Q: How does a nanobody grip a surface where acidic and basic side chains sit among exposed backbone and small nonpolar patches? The target is an ArsR family DNA-binding transcriptional regulator from Actinomycetes.

Its sequence is: MGDQAYEPASELFRVLSAPLRLSIIDRLTRGPAPVHELVSATGQSQPLISQHLRVLRSAKLIRVDTQGRERIYSLADEHVAHIVSDAIRHTREPYTDTGNSETDS

The starting nanobody is: EVQLVESGGGLVQPGGSLTLSCAASGSGLRIFWMAWYRQAPGKKRELVAGINKDGETDYMDSVKGRFTISRDNAKNSVYLQMNSLRAEDTAVYYCAAQIDLDGRFRLYWGQGTLVTVSS

Here is the predicted structure of the unmutated complex.
């Protein structure tokens, strides 16, 4: 069971590797949204957003709820929110190599 | 089952204030996020303000500085203080809550409360 134990997590990161899918999830960490708000937040076309929503939904990272004629998208669970938020936060932190290395030469 | 109960809507003059309240009924609720949406006639439903379990808030641009969302976790409640009301704020306001059940998020909606801003 070596690599098979990690295959679900690997697939999760493969799905999350697209910048637009990360931005959709990031918007959804601030609450559920219909497609038009995701279009506005990302600045991308609605067909492209809908295509990525299908990928995210198929991967069970988001869910859809129907309220009247509106489809409202939300994160599937708290873990998805934490994973994406932590990744974004990590990449915004400055990498600082202020170690003690000095040239002695 | 989880129910969201809203109150506080009504008729108010421009420049006036109104406080909306919403409580989630149920025991042992793990509420990740609560918010207010609104829908004016002929318009799409839009997020007005949201607040997560840690108190982080988000507002639509047109209400920043006029509306304040707050949350009482002990009462499973969310509030919207609306100040400096304008005619454009007229809408049905809906409470929404994203609640963790069985390790999965579920989205719940209130019945809506009408806010009318008119002379």
């Amino acid at each position: 069971m070596g690599d098979q134990a990690y295959e679900p997590a690997s697939e999760l990161f493969r799905v999350l590797s697209a910048p637009l899918r990360l931005s959709i999830i990031d918007r959804l960490t601030r609450g559920p949204a219909p497609v038009h708000e995701l279009v506005s937040a990302t600045g991308q076309s609605q067909p492209l957003i809908s295509q990525h929503l299908r990928v995210l939904r198929s991967a069970k990272l988001i869910r859809v709820d129907t309220q009247g004629r509106e489809r409202i998208y939300s994160l599937a669970d708290e873990h998805v929110a934490h994973i994406v938020s932590d990744a974004i936060r990590h990449t915004r932190e400055p990498y600082t190599d202020t170690g003690n290395s000095e040239t002695d030469s | 089952e989880v129910q969201l109960v809203e109150s506080g809507g009504g008729l108010v003059q421009p420049g006036g204030s109104l406080t909306l309240s919403c409580a989630a009924s149920g025991s042992g609720l793990r509420i990740f996020w609560m918010a207010w949406y609104r829908q004016a006639p002929g318009k799409k439903r839009e997020l007005v303000a949201g607040i997560n379990k840690d108190g982080e808030t988000d507002y639509m641009d047109s209400v920043k500085g006029r509306f304040t969302i707050s949350r009482d976790n002990a009462k499973n409640s969310v509030y919207l203080q609306m100040n400096s009301l304008r005619a454009e704020d007229t809408a049905v306001y809906y409470c929404a809550a994203q609640i963790d059940l069985d390790g999965r998020f579920r989205l719940y909606w209130g019945q809506g409360t009408l806010v009318t801003v008119s002379s």

A: It has to match shape and charge well enough to repay the cost of displacing water. Every structure here is modelled, so read each effect on binding as a prediction, not a measurement. Numbering runs sequentially along each chain, without an antibody scheme, and residues are the binder's unless marked as the target's.

Q: W33 in CDR1 hydrogen-bonds to the backbone of target R30 and rests on target G31 and P32. In CDR3, G103 grazes target D77, while F105 lies along target L75 to E78 and forms backbone hydrogen bonds with target R63 and A76. Is the binder weaker or stronger with W33L, G103R and F105R?

A: Far weaker in the prediction, with no reliable pose. Losing two aromatic contacts may be responsible, but the substitutions cannot be judged separately.

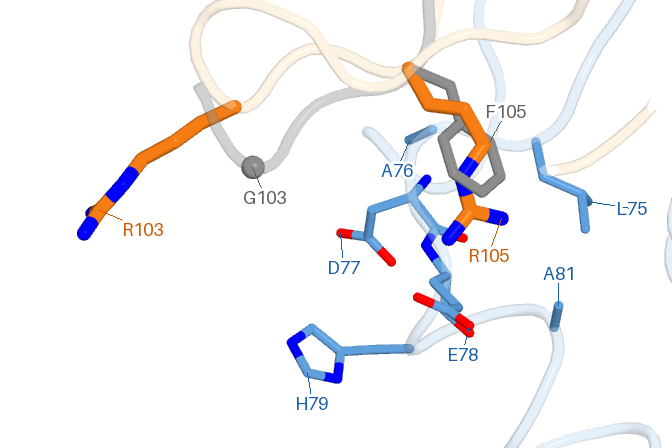
F105R and G103R overlaid on the earlier pose near target L75 to H79, with old side chains gray, new ones orange and target residues blue. In every panel, a dashed line is a polar contact in that particular model; a bond that most other predictions lack is treated as absent in the text.

Q: R106 in CDR3 sits near another positive charge, target R63. Is the R106D mutant a weaker or stronger partner?

A: Much weaker, it appears, and the model cannot place it with confidence. Charge alone does not explain that; perhaps aspartate is too short to pair well from here.

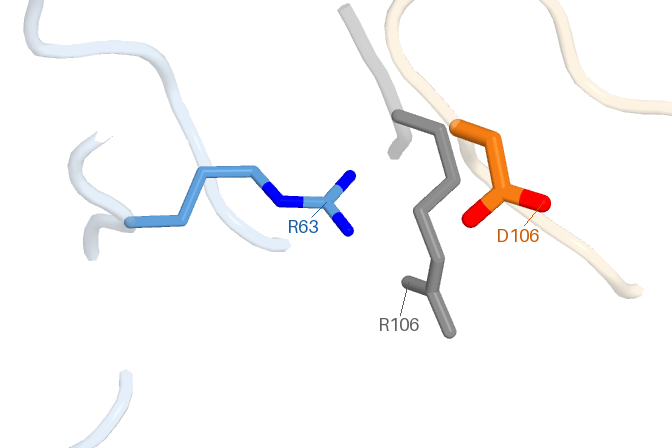
R106D beside target R63.

Q: D58 in CDR2 forms a salt bridge with target R30, F105 covers target L75 to E78, and L107 touches target P32 and I72. Do D58S, F105Y and L107Y bring about stronger binding?

A: No, predicted binding weakens sharply, leaving no dependable pose. The missing charge or crowding by the tyrosines could contribute. The start remains the baseline.

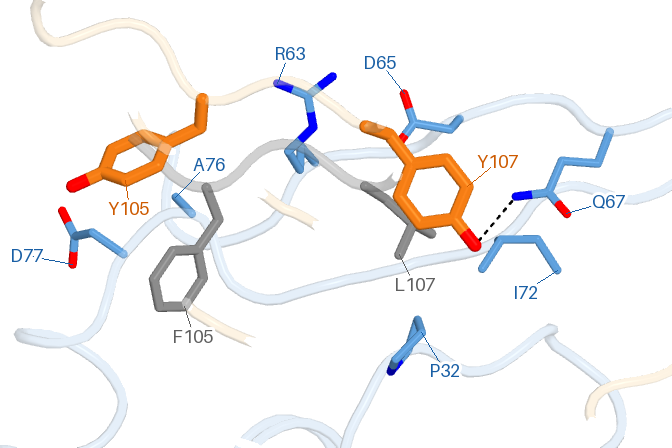
F105Y and L107Y near target P32, R63, I72 and A76.

Q: F32 in CDR1 leans on target E78, W33 meets target R30 to P32, and R106 faces target R63. Would F32W, W33R and R106E make the binder better?

A: Probably, yes, and this mutant becomes the baseline. E106 forms a salt bridge with target R63, W32 spreads over target E78, A81 and H82, and R33 keeps the hydrogen bond to the target backbone. Framework R45 gains hydrogen bonds with target H36 and E70, although binder R30 loses its salt bridge to target E78. Turning repulsion into attraction plausibly helps, with glutamate reaching farther than aspartate, but its share is not isolated.

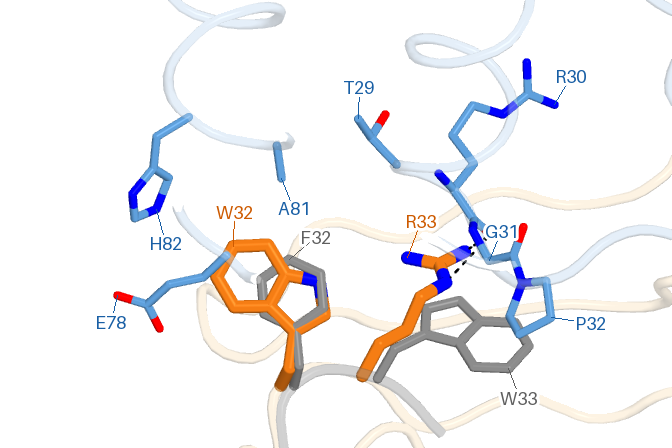
W33R and F32W against target T29 to P32, E78, A81 and H82.

Q: W32 now touches target E78, A81 and H82, R33 touches target R30 and G31, and F105 covers target L75 to E78. D54 in CDR2 has no steady partner. Do W32F, R33W, D54F and L in place of F at 105, or F105L, undermine what the baseline does well?

A: No, they are predicted to build on it, and all four carry forward alongside E106. The pose shifts, and F54 settles on target H82 and S85. F32 contacts target T29, L75, E78 and A81, W33 regains target P32, and L105 preserves the contacts of F105. N52, K53 and E56 also gain contacts, while framework Y37 and K44 lose some. The new ring may anchor CDR2 against the target helix.

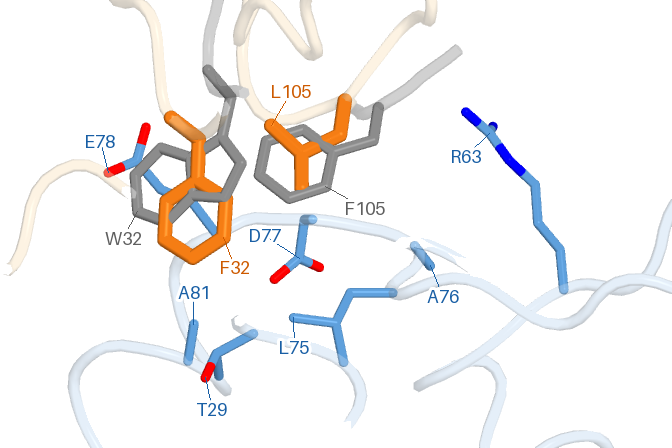
F105L and W32F among target T29, R63, L75 to E78 and A81.

Q: N52 hydrogen-bonds to the backbone of target T29, D58 now lacks a steady contact, and G103 brushes target A76 and D77. Weaker or stronger with N52S, D58N and G103D?

A: Weaker, by prediction. D103 gains a hydrogen bond to target H79 and K53 one to target H82, but S52 hardly reaches target T29 and N58 only skims target R30. The lost bond at 52 may outweigh those gains.

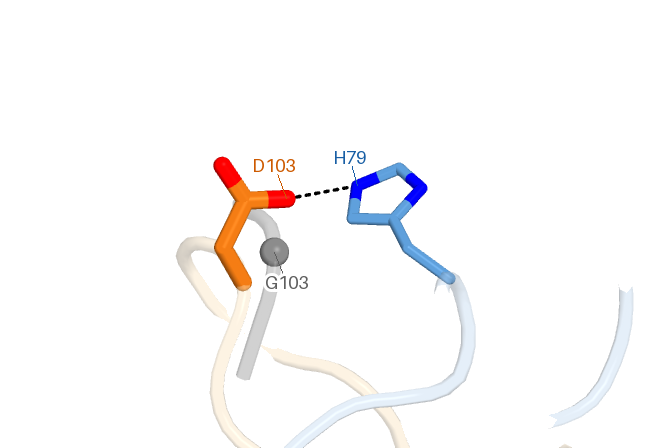
G103D beside target H79.

Q: Binder R30 in CDR1 pairs with target E78 again in this baseline, D58 is unengaged, and L105 lies along target L75 to E78, hydrogen-bonded to target R63 and A76. Do R30K, D58S and L105I give a weaker or stronger partner?

A: Weaker, the model suggests. K30 scarcely meets target E78, and S58 finds no partner. I105 keeps the bond to target A76 but loses target R63 and L75. Lysine's shorter reach and isoleucine's branching beside the backbone are both possible causes.

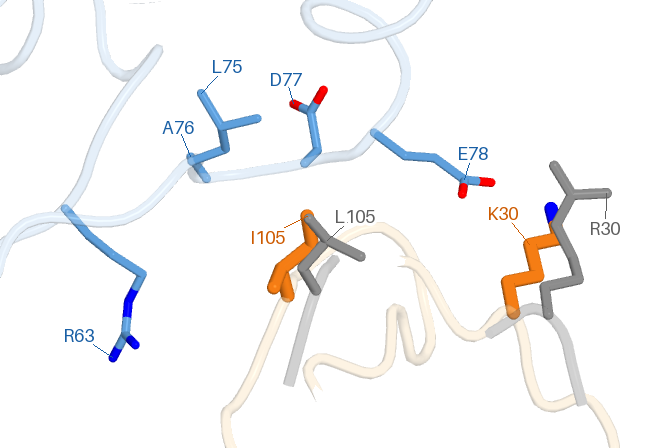
L105I and R30K near target R63 and L75 to E78.

Q: F54 rests on target H82 and S85. Does F54E bring about stronger binding than the baseline's?

A: No, computed binding weakens greatly. E54 holds no lasting contact, the pose shifts, and N52, K53 and E56 lose contacts as the framework regains some. This single substitution suggests that nonpolar packing at 54 steadies the whole of CDR2.

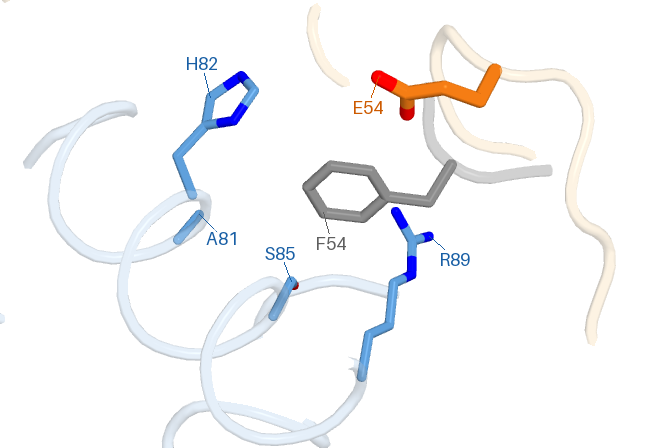
F54E facing target A81, H82, S85 and R89.

Q: E56 in CDR2 lies against target R30 and forms a salt bridge with it. Would E56D make the binder better?

A: Probably, yes, so D56 joins the baseline. It keeps both interactions, and D58 now also touches that arginine and pairs with its charge. A side chain one methylene shorter may hold target R30 where both carboxylates can reach it.

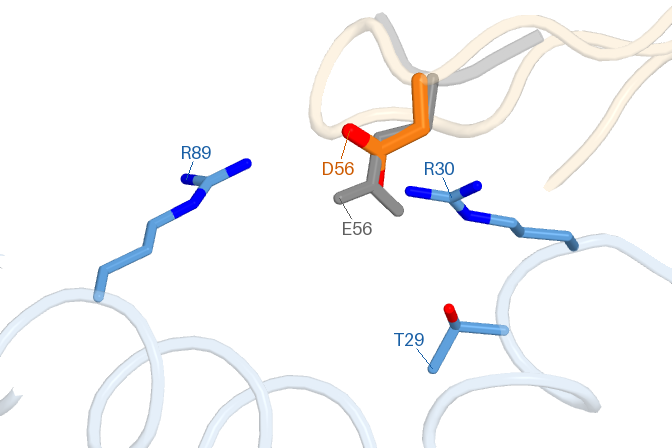
E56D with target T29, R30 and R89.

Q: F32 nestles among target T29, L75, E78 and A81. Does F32Y undermine the baseline?

A: Yes, it is predicted to. Y32 adds a hydrogen bond to the backbone of target T29 but leaves target L75, and both salt bridges to target R30 disappear. Accommodating the hydroxyl seems to cost more than one new bond returns.

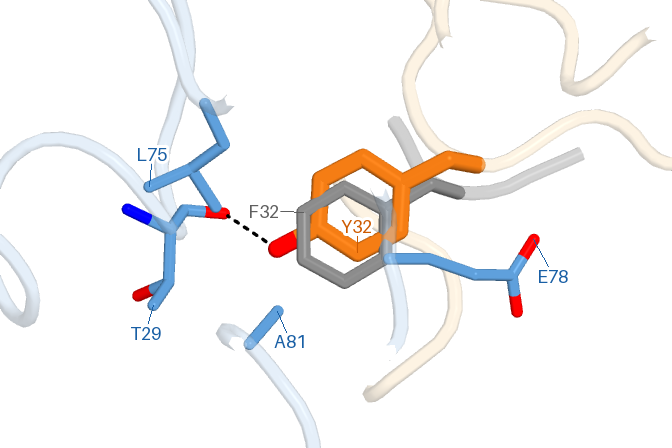
F32Y among target T29, L75, E78 and A81.

Q: Binder R30 pairs with target E78, and D56 with target R30. In CDR3, Q98 touches target P32 and L105 touches target L75, D77 and E78. Weaker or stronger with R30H, D56W, Q98Y and L105Y?

A: Far weaker as modelled, without a trustworthy pose. Removing two charged partners while adding bulky rings could spoil both attraction and fit.

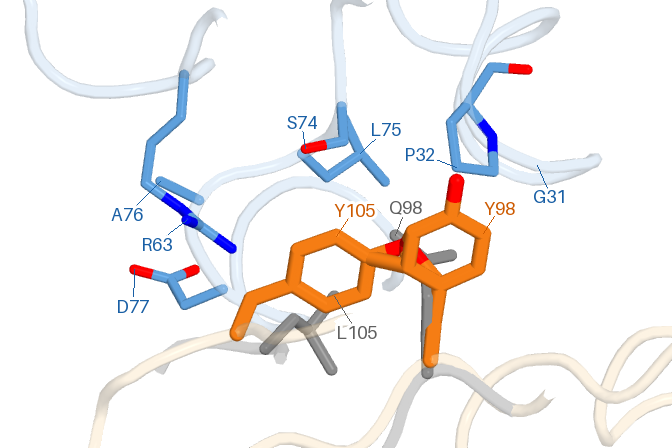
L105Y and Q98Y overlaid on the earlier pose near target P32, R63 and S74 to D77.

Q: F54 now spans target A81, H82, S85 and R89, R104 grazes target A76, and L105 sits against target L75, D77 and E78. Is the mutant with F54Y, R104W and L105N a weaker or stronger partner?

A: Much weaker, the prediction indicates, and its placement is uncertain. Asparagine is close to leucine in size but polar, so it may pack poorly there, though the other substitutions could matter as much.

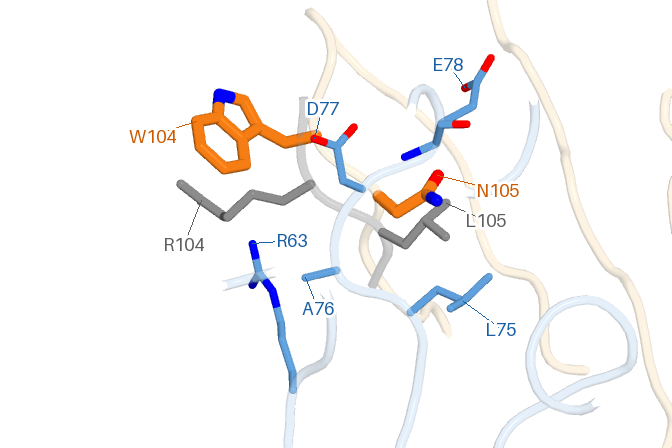
L105N and R104W near target R63 and L75 to E78.

Q: F32 touches target T29, L75, E78 and A81, W33 covers target R30 to P32, and F54 lies on the helix around target H82. D100 in CDR3 is close to the like-charged target E78. Do F32W, W33E, F54R and D100S strengthen binding?

A: No, expected binding falls steeply, and no clear pose emerges. Any relief of repulsion at 100 is presumably overwhelmed by changing three aromatic contacts, two of them to charged residues.

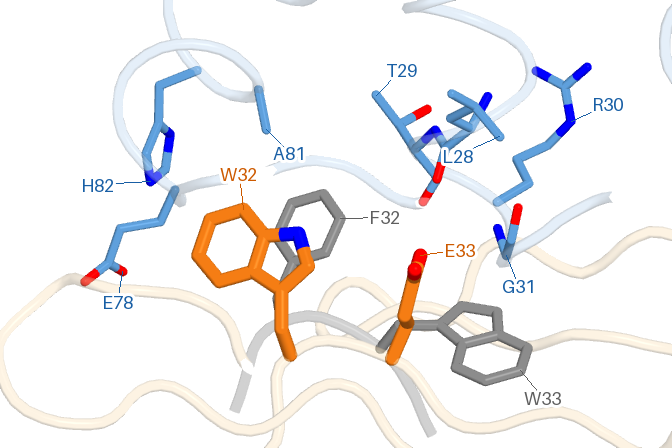
W33E and F32W near target L28 to G31, E78 and H82.

Q: N52 bonds to the backbone of target T29, D56 pairs with target R30, and L105 bonds to target R63 and A76. Would N52T, D56N and L105I make the binder better?

A: Probably not; it looks far worse, with no credible pose. Each substitution seems mild, but together they neutralize a salt-bridging acid and add branching beside the backbone at two hydrogen-bonding positions.

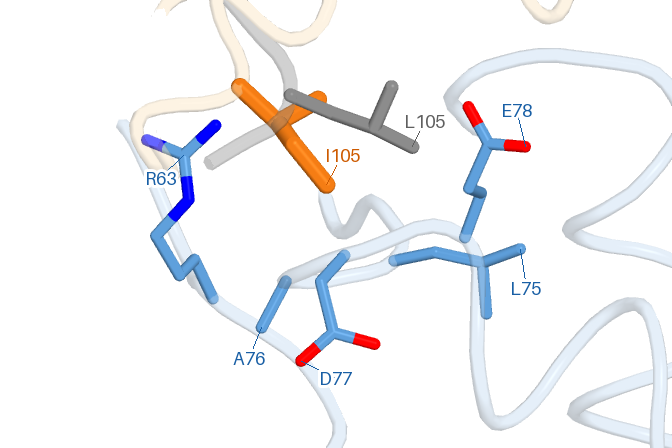
L105I overlaid on the earlier pose beside target R63 and L75 to E78.

Q: N52G alone removes the side chain at the position that bonds to target T29. Does it undermine the baseline?

A: Yes, severely in the prediction, which offers no secure pose. The asparagine may fasten CDR2 to the target backbone, and glycine may also leave the loop too flexible.

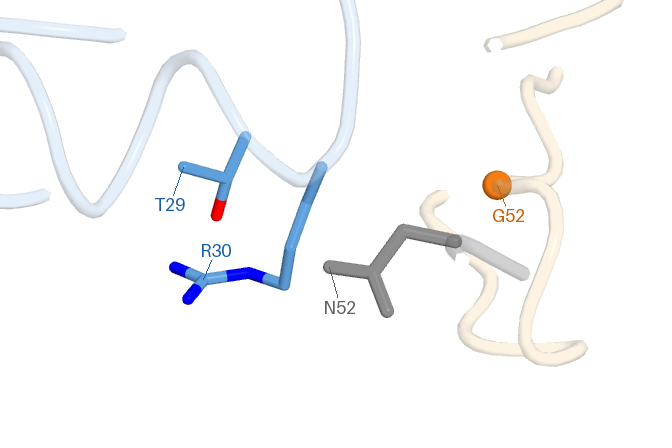
N52G beside target T29 and R30.

Q: N52 holds target T29, K53 pairs with target E78 and leans on target H82, and G103 skims target A76 and D77. Weaker or stronger with N52T, K53H and G103Y?

A: Predicted to be far weaker, with the pose unresolved. Histidine is shorter than lysine and mostly neutral, so it likely forfeits the salt bridge, but the effects at 52 and 103 cannot be separated from that.

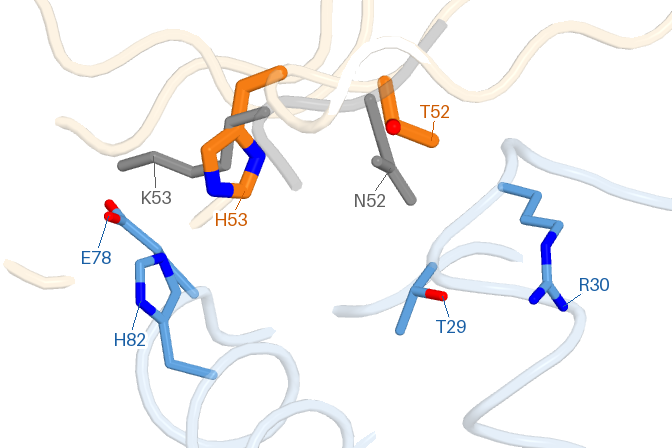
K53H and N52T near target T29, R30, E78 and H82.

Q: F32 and W33 together cover target T29 to P32, L75, E78 and A81, while K53 and F54 follow the target helix from E78 to R89. Do F32M, W33N, K53S and F54M give a weaker or stronger partner?

A: Much weaker, it appears from the model. M32 keeps only target L75 and E78, M54 only target H82 and S85, and S53 makes little contact. N33 bonds to the backbone of target L28 and T29 but gives up target P32, and D56 loses its salt bridge. Flexible methionines seem to cover less surface than the rings do.

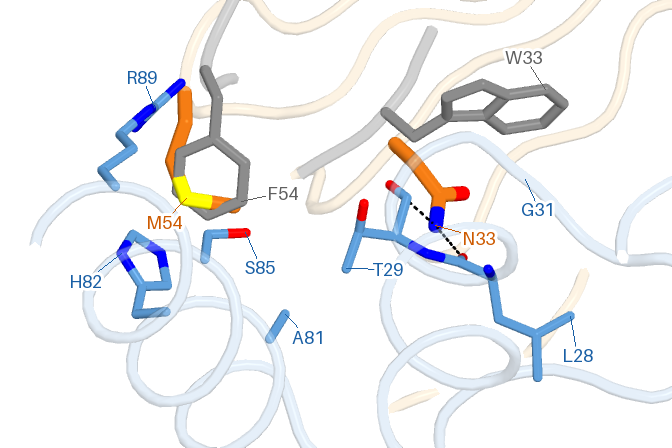
W33N and F54M near target L28, T29, G31, H82 and S85.

Q: Binder R30 pairs with target E78, D58 pairs with target R30, and F54 touches target A81, H82, S85 and R89. Do R30N, F54T and D58W bring about stronger binding?

A: No, predicted binding drops a long way, and no pose is convincing. Giving up two salt bridges and a broad ring at once is a likely reason.

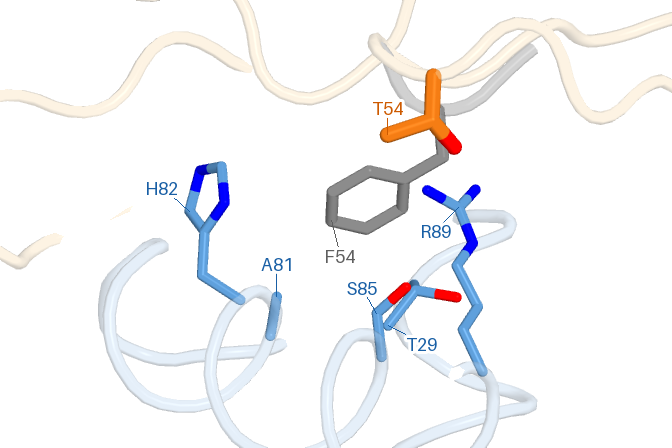
F54T overlaid on the earlier pose facing target A81, H82, S85 and R89.

Q: F32 sits between target T29 and E78, W33 on target R30 to P32, F54 by target H82, and D58 against target R30. Would F32W, W33R, F54R and D58S make the binder better?

A: Probably not; it looks far worse and cannot be placed reliably. W32 and R33 also occur in an improved mutant, which points tentatively to the other two substitutions. R54 could repel target R89, and S58 cannot form a salt bridge.

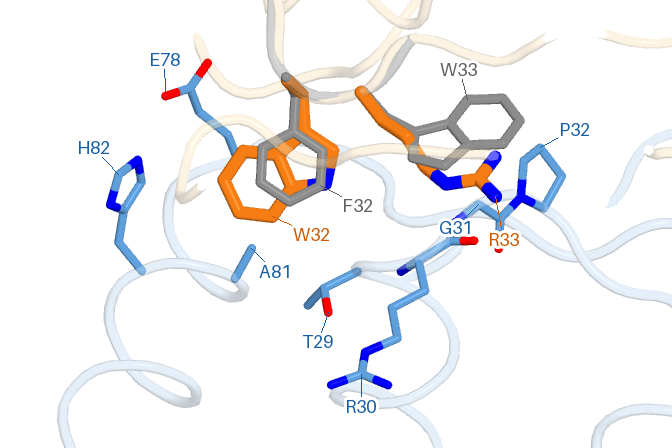
W33R and F32W overlaid on the earlier pose near target T29 to P32, E78 and H82.

Q: Which design ranks highest overall?

A: The one carrying D54F, E56D, F105L and R106E. It is predicted to bind far better than the start, with moderate confidence in its interface.

Its sequence is: EVQLVESGGGLVQPGGSLTLSCAASGSGLRIFWMAWYRQAPGKKRELVAGINKFGDTDYMDSVKGRFTISRDNAKNSVYLQMNSLRAEDTAVYYCAAQIDLDGRLELYWGQGTLVTVSS

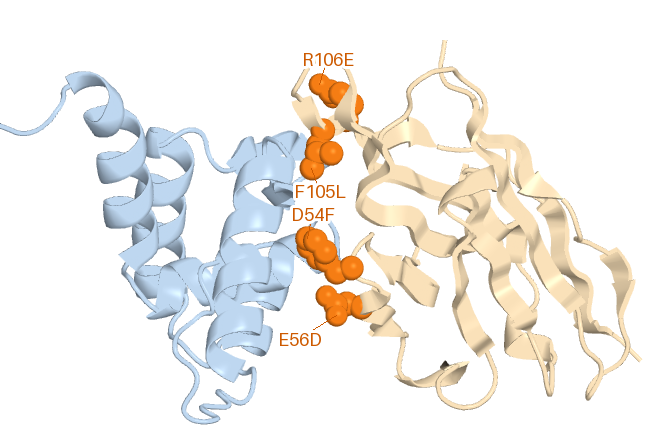
The final complex, with the target pale blue, the binder pale orange and side chains that differ from the start as orange spheres.

Q: What does this target want from a binder?

A: The predictions favor nonpolar contacts bordered by matched charges. They favor phenylalanine at 54 on the helix bearing target H82 and S85, phenylalanine at 32 between target T29 and L75, and tryptophan at 33 over target R30 to P32. Asparagine at 52 bonds to the target backbone, and leucine or phenylalanine at 105 packs while keeping its backbone bonds to target R63 and A76.

Around these, they favor aspartates at 56 and 58 for target R30, glutamate at 106 for target R63, and binder R30 and K53 for target E78. Length appears to matter along with charge, since the shorter acid suits 56 and the longer seems to suit 106.

Single substitutions argue against glutamate at 54, glycine at 52, tyrosine at 32 and aspartate at 106. Less directly, the combined mutants argue against stripping the salt bridges or putting polar, charged or beta-branched side chains at 105.